# Tuning a minibinder against a bacterial cofactor biosynthesis protein

The target was a bacterial dinitrogenase iron-molybdenum cofactor biosynthesis domain-containing protein.

Target sequence: MPAKRLIAVAADDDRGLESEVSHHFGRCPYYVIVESEDGRIGPVRVVSNPYYDEHSPGQVPMFIKSQGIAVMIAGGMGSRAKEIFDHHGIEVATGAQGTVRRTLEDYLGGRLSGYDPCSGRDGGHDHGDCH

Starting minibinder sequence: SLSKKERRKEFRKLAKRFNKKAKKLKKESTLPEKIFEEMLLLYEYYLEELEMDDNITEKDLRNVEKAIDQFEKDIKKKEKEVAAQQ

Predicted complex (target, then binder):
Amino acid sequence: MPAKRLIAVAADDDRGLESEVSHHFGRCPYYVIVESEDGRIGPVRVVSNPYYDEHSPGQVPMFIKSQGIAVMIAGGMGSRAKEIFDHHGIEVATGAQGTVRRTLEDYLGGRLSGYDPCSGRDGGHDHGDCH
Amino acid sequence: SLSKKERRKEFRKLAKRFNKKAKKLKKESTLPEKIFEEMLLLYEYYLEELEMDDNITEKDLRNVEKAIDQFEKDIKKKEKEVAAQQ
């Protein structure tokens, strides 16, 4: 039987698939969590980031792991965060822009993949410029 | 109140203070190196997220100061837990 995969997308608002993708995975107010099976978008839920204003480091990546997330998608991510996700076997995709829906379609379609170490620094455009 | 530029400068000072404390704690720690480095990585990620933010607030600066103290507390707590298992 095909395994369900949980995909989390960092989001700036709580509109689900129509939410804007957040540039930061750890300082975003919401995550849109989507069940995917056989490359299709399944059930969607929006979860508040319980550590949005938190001063205790490390809680966001462990929160993501605790949700059973297999893939973390955001506009950007730092190399230390990438290292944490690698240690826990969570796939990372950065460089996402626009809506969560568009981002998921691009990810599932193979047009969005991989980690760009400069993705967190260019102010949220197409990530061709690392400042 | 501090300007955006002044807040970033203050953040960099706090990050340097964290690094100095982490080096001292590493020298003095009874923890296995792997455990210490895993705990350190969580704090380094936290500072990295703030450094990438283009508008560090004064609340963020206060939180970094608390995190510096909390890292030492976390290390000391973990040392006691490991010792109790032996």
């Amino acid at each position: 039987m095909p395994a369900k995969r949980l995909i989390a997308v960092a989001a700036d608002d709580d509109r689900g698939l129509e939410s804007e993708v957040s540039h930061h995975f750890g300082r975003c107010p919401y995550y849109v969590i989507v069940e995917s099976e056989d490359g299709r978008i399944g059930p969607v839920r929006v979860v508040s980031n319980p550590y949005y204003d938190e001063h205790s480091p490390g809680q966001v990546p462990m929160f993501i792991k605790s949700q059973g997330i297999a893939v973390m998608i955001a506009g950007g991510m730092g190399s230390r965060a990438k290292e944490i996700f690698d240690h826990h076997g969570i796939e990372v995709a950065t460089g996402a822009q626009g809506t969560v829906r568009r981002t998921l379609e691009d990810y599932l379609g193979g047009r969005l993949s991989g980690y760009d170490p400069c993705s967190g620094r260019d102010g949220g455009h197409d990530h061709g410029d690392c400042h | 109140s501090l300007s955006k530029k002044e807040r970033r400068k203050e953040f960099r000072k706090l990050a340097k203070r964290f690094n100095k404390k982490a080096k001292k704690l590493k020298k003095e720690s009874t923890l296995p190196e792997k455990i210490f480095e895993e705990m350190l990585l969580l704090y380094e990620y936290y500072l990295e997220e703030l450094e990438m933010d283009d508008n560090i607030t004064e609340k963020d600066l206060r939180n970094v100061e608390k995190a510096i103290d909390q890292f030492e507390k976390d290390i000391k707590k973990k040392e006691k837990e490991v010792a109790a298992q032996q």

All structures were computer models, and the effects on binding were predicted from them rather than measured.

## The acidic pair on binder helix 2

The first candidate carried E48G, and the predicted consequence was roughly preserved binding. Binder E48 had rested against target G78 and R80, hydrogen-bonding to the S79 side chain and the backbone of S79, R80 and A81. Glycine gave all of this up. New contacts elsewhere, including a hydrogen bond from binder E49 to the target G78 backbone, may have compensated. The mutation was not kept.

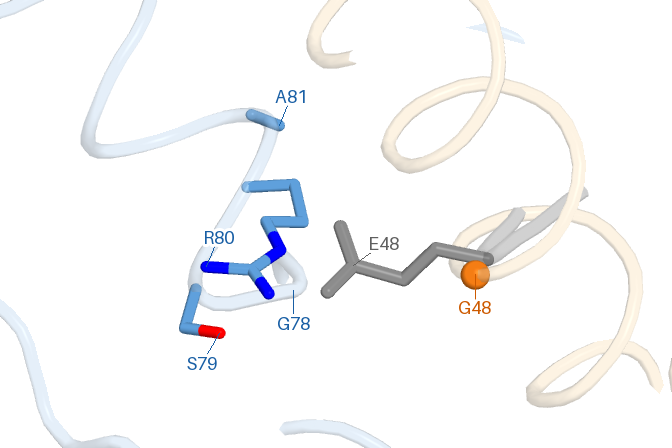
E48G beside target G78, S79, R80 and A81, with the old side chain in gray, the new residue in orange and the target's residues in blue. These views use one predicted model apiece and draw its polar contacts as dashes; the text counts only contacts that most of the models share.

The neighboring mutation, E49D, left predicted affinity about as it was. Binder E49 had touched target F25 and hydrogen-bonded to the G26 backbone, whereas the shorter aspartate lay against target R27. This looked like an even trade, and the starting design was retained.

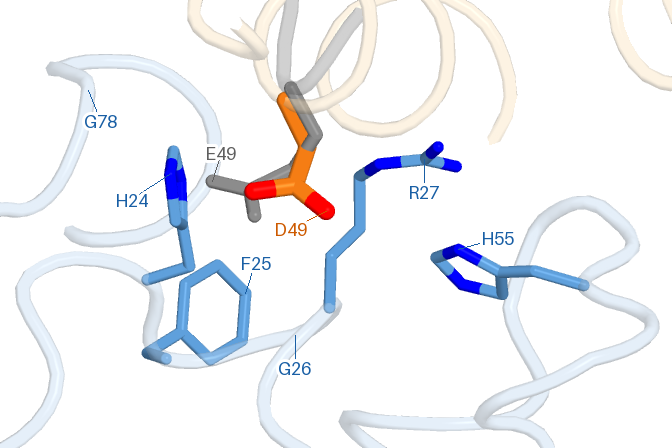
E49D with target F25, G26, R27 and nearby residues.

In this model, E48D combined with E49D appeared to leave the binder far worse at binding the target. Binder D49 again met target R27, but D48 only grazed target S79 and R80. Since glycine at 48 had been tolerated, lost contacts seemed an incomplete explanation. Aspartate may have brought a charge to the interface without the reach to satisfy it, or the two shortenings may have been harmful only together. Both were dropped.

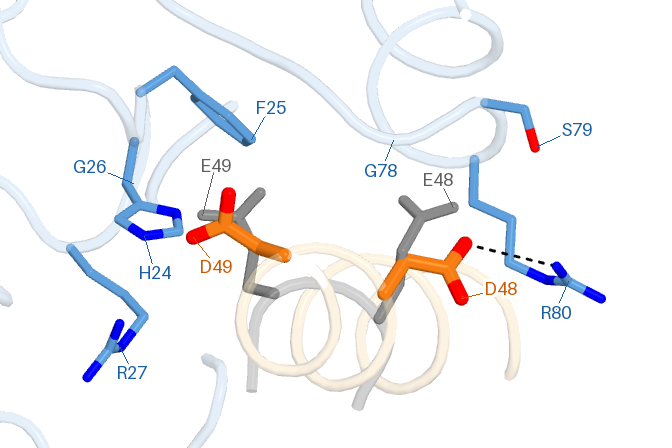
E48D and E49D with target H24 to R27 and G78 to R80.

## Along helix 2 and into the loop

By the model's reckoning, the L42Y candidate was a stronger binder than the starting design. Tyrosine kept the leucine's contacts with target G58 and I84 and added a hydrogen bond to target H88. The ring probably served as the nonpolar surface while its hydroxyl reached a polar partner unavailable to leucine. This became the best design so far.

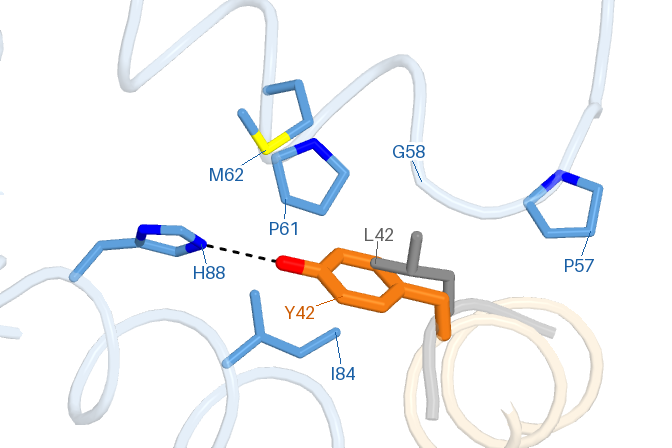
L42Y among target G58, M62, I84 and H88.

With L50Q added, the predicted interaction was undermined. Both leucine and glutamine merely brushed target R27, so direct contacts did not explain the result. The effect may have been indirect, since binder E49 lost its hold on target F25 and G26, and binder D60 lost its salt bridge to target R27. Leucine stayed.

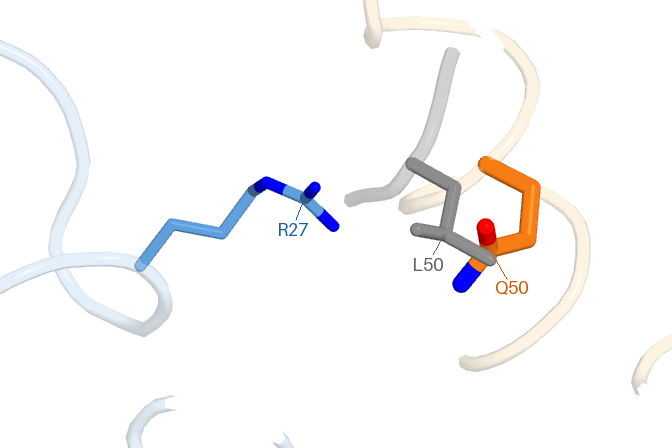
L50Q beside target R27.

The next candidate paired Y45W with N55Y, and the computed consequence was weakened binding. Binder Y45 had sat among target F25, P61, R80, A81 and I84. Tryptophan kept these neighbors and added target H55 and V60, while the new tyrosine in the binder's loop only skimmed target R27. The extra contacts did not account for the decline, and neither mutation could be blamed separately. Both were discarded.

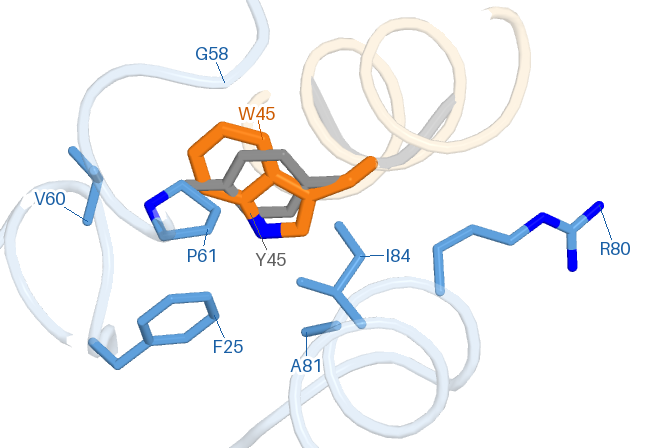
Y45W among target F25, V60, P61, R80, A81 and I84.

E48Q improved predicted affinity for the target. Glutamine kept the contacts with target G78 and R80 and the backbone hydrogen bonds to S79 and R80, losing the bond to A81 but gaining one to the S79 side chain. Binder E49 switched its hydrogen bond from target G26 to G78, and binder A67 met target P57. Plausibly, the neutral amide retained glutamate's reach while easing repulsion on an acidic helix. The best design so far now carried L42Y and E48Q.

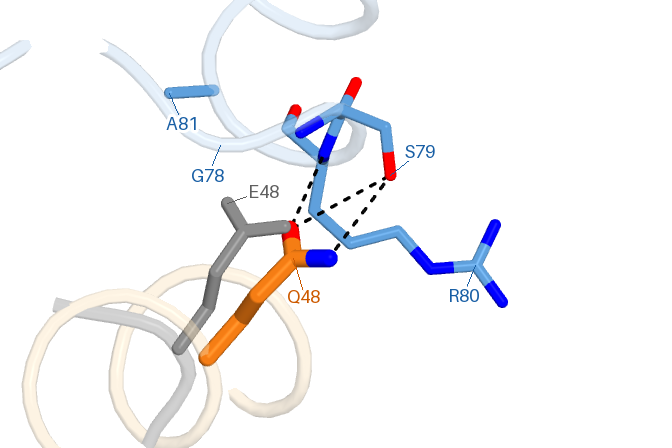
E48Q against target G78, S79, R80 and A81.

## Around target I84 and P57

In the model, Y42F together with D60G appeared to make the binder much worse at binding. Phenylalanine still lay against target G58, M62 and I84 and also reached P57, but it had no hydroxyl for H88. Glycine removed the salt bridge to target R27 and may also have loosened binder helix 3. Either loss could have mattered, and neither mutation was kept.

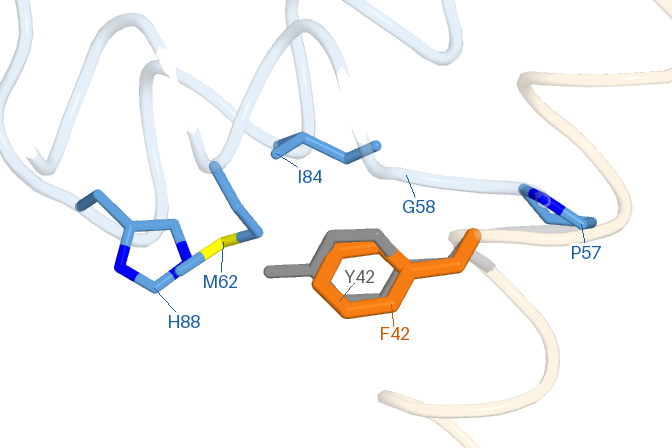
Y42F with target P57, G58, M62, I84 and H88.

The model judged the L41I candidate about as good a binder as the best design so far. At this helix 2 position, isoleucine touched target R80, E83 and I84 just as leucine had, suggesting that the exact branching mattered little. Leucine was retained.

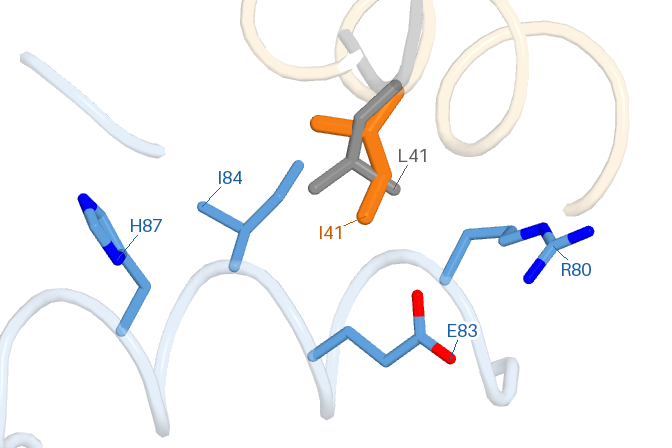
L41I facing target R80, E83, I84 and H87.

Due to Y45W and Q48R together, the predicted interaction was severely undermined. Binder Y45 had occupied the patch around target F25 and P61, and Q48 had hydrogen-bonded to target S79 and R80. The candidate could not be placed reliably on the target, so its contacts were unknown. Repulsion between the new arginine and target R80 was one possible cause, and the tryptophan's bulk another. The pair was rejected.

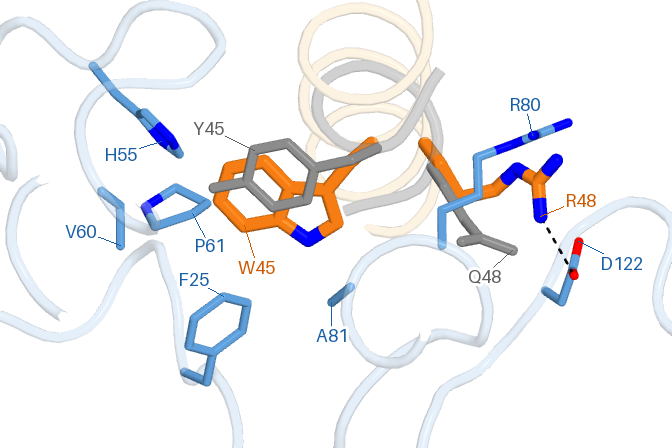
Y45W and Q48R with target F25, H55, P61, R80 and nearby residues.

For A67Y, on binder helix 3, the predicted consequence was weaker binding. Alanine had rested on target P57, and tyrosine touched both P57 and S56. No lost contact explained the decline, although a large ring may have fitted poorly where a methyl group sufficed. Alanine stayed.

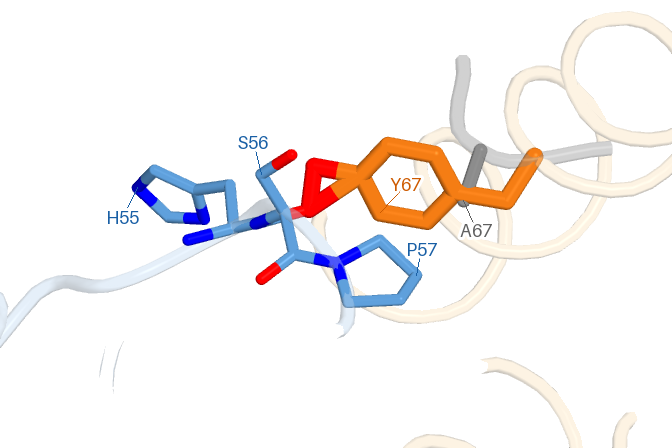
A67Y beside target H55, S56 and P57.

Back on helix 2, L41A weakened the expected affinity. Alanine still reached target I84 but no longer R80 or E83, and binder E49 and M52 both lost contact with target G78. Taken with the tolerated isoleucine, this suggested that position 41 needed nonpolar bulk. The mutation was dropped.

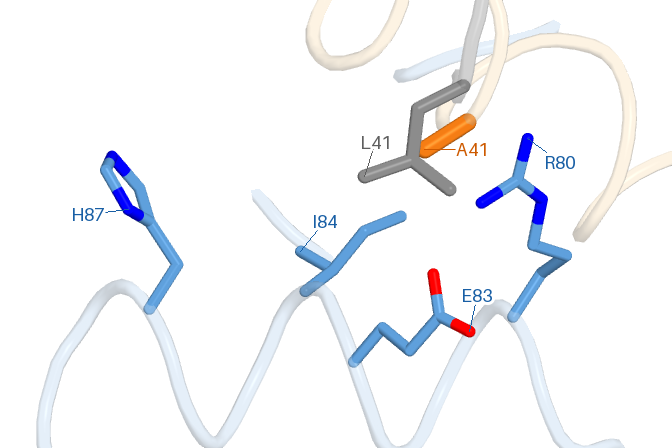
L41A facing target R80, E83, I84 and H87.

## Charged side chains around target R80 and F25

In this model, Q48D with D54T appeared to leave the binder far worse at binding. Binder D48 formed a salt bridge with target R80 but lost the glutamine's hydrogen bonds to S79 and R80. In the binder's loop, threonine removed a negative charge close to target D122 and made no lasting contact. Both charge changes looked helpful on paper, yet the pair was rejected. Aspartate at 48 had again accompanied a large decline, which made it the likelier cause, though it was never tested alone.

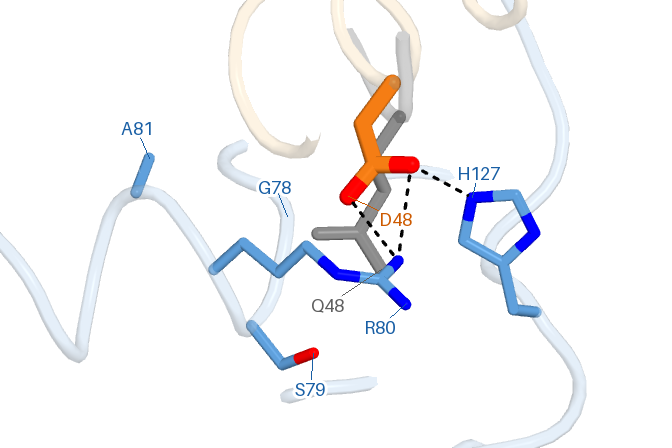
Q48D with target G78, S79, R80, A81 and H127.

By the model's reckoning, the candidate with E38M and Y45D was a stronger binder than the best design so far. On helix 2, binder E38 had made no stable target contact, whereas methionine reached target H87. Binder D45 kept contact with target R80, A81 and I84 but gave up F25, P61 and a hydrogen bond to H55. Binder K59 also gained a salt bridge to target E54. The benefit could have come from the methionine's packing, from an acid near target R80, or from both. The two mutations were carried forward together.

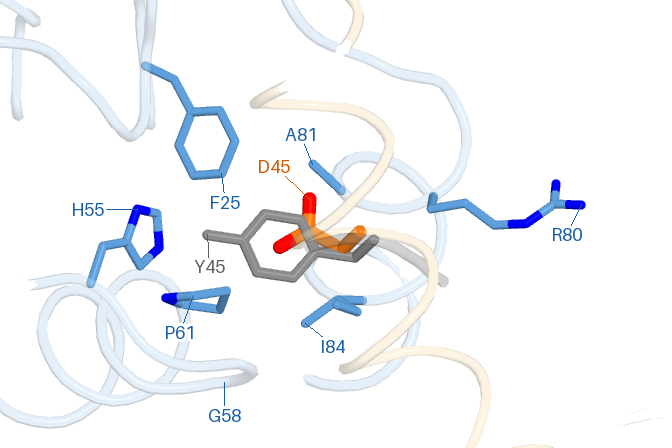
Y45D among target F25, H55, P61, R80, A81 and I84.

With E49R and E51V, both on helix 2, the computed interaction was badly undermined. Binder E49 had leaned on target F25, while E51 had no persistent target partner. No trustworthy arrangement of the new complex emerged. Reversing a charge near target R27 was a plausible cause, but the valine's share was unknown. Neither was kept.

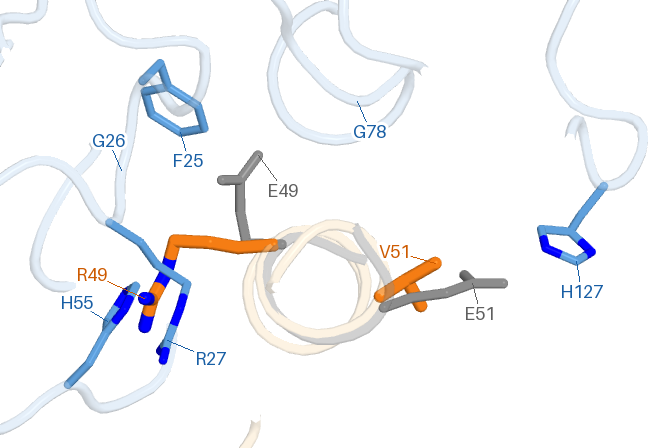
E49R and E51V laid onto the earlier design's pose, with target F25, G26, R27 and nearby residues.

The predicted consequence of E44Y with E49K was greatly weakened binding. Tyrosine hydrogen-bonded to target R80 and touched I84, but binder E44's salt bridge to R80 was gone. Residue 49 of the binder left target F25 for G120, and the binder as a whole sat differently. Removing acids from a face that met target arginines may have disfavored the earlier arrangement. Both mutations were discarded.

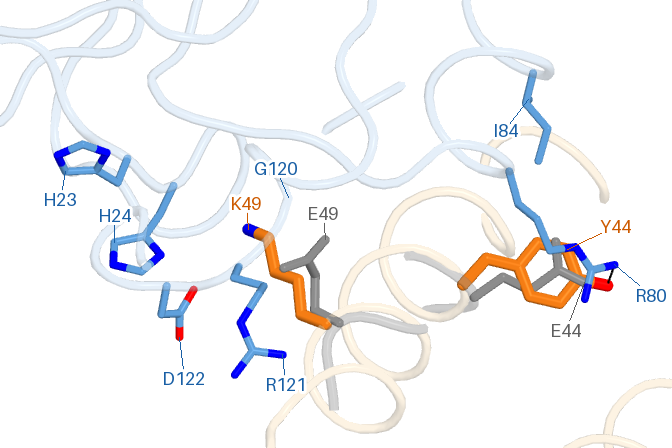
E44Y and E49K, with the old binder laid onto the new pose, near target H24, R80, I84 and G120.

## The whole interface

The best design overall carried E38M, L42Y, Y45D and E48Q. It was predicted to bind far better than the starting design, with a confidently modelled interface.

Final sequence: SLSKKERRKEFRKLAKRFNKKAKKLKKESTLPEKIFEMMLLYYEDYLQELEMDDNITEKDLRNVEKAIDQFEKDIKKKEKEVAAQQ

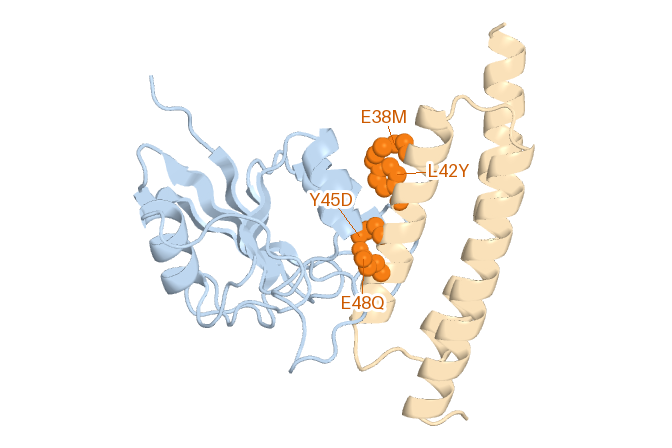
The final complex, with the target in pale blue, the binder in pale orange and the side chains that differ from the start as orange spheres.

The predictions favored an interface carried mainly by binder helix 2. Position 41 suited a bulky aliphatic side chain against target R80, E83 and I84. Position 42 suited a tyrosine that could both cover target I84 and hydrogen-bond to H88, and position 48 a glutamine reaching the backbone of target S79 and R80. Methionine at 38 and aspartate at 45 were favored as a pair, so an aromatic ring at 45 was not essential. The preferred design also kept acids at 44, 53 and 60 to pair with target R80 and R27, along with an acid at 49, leucine at 50 and a small residue at 67.

The predictions argued against alanine at 41, glutamine at 50 and tyrosine at 67. On the less direct evidence of paired mutations, they also disfavored aspartate or arginine at 48, tryptophan at 45, a positive charge at 49, and losing the hydroxyl at 42 together with the acid at 60.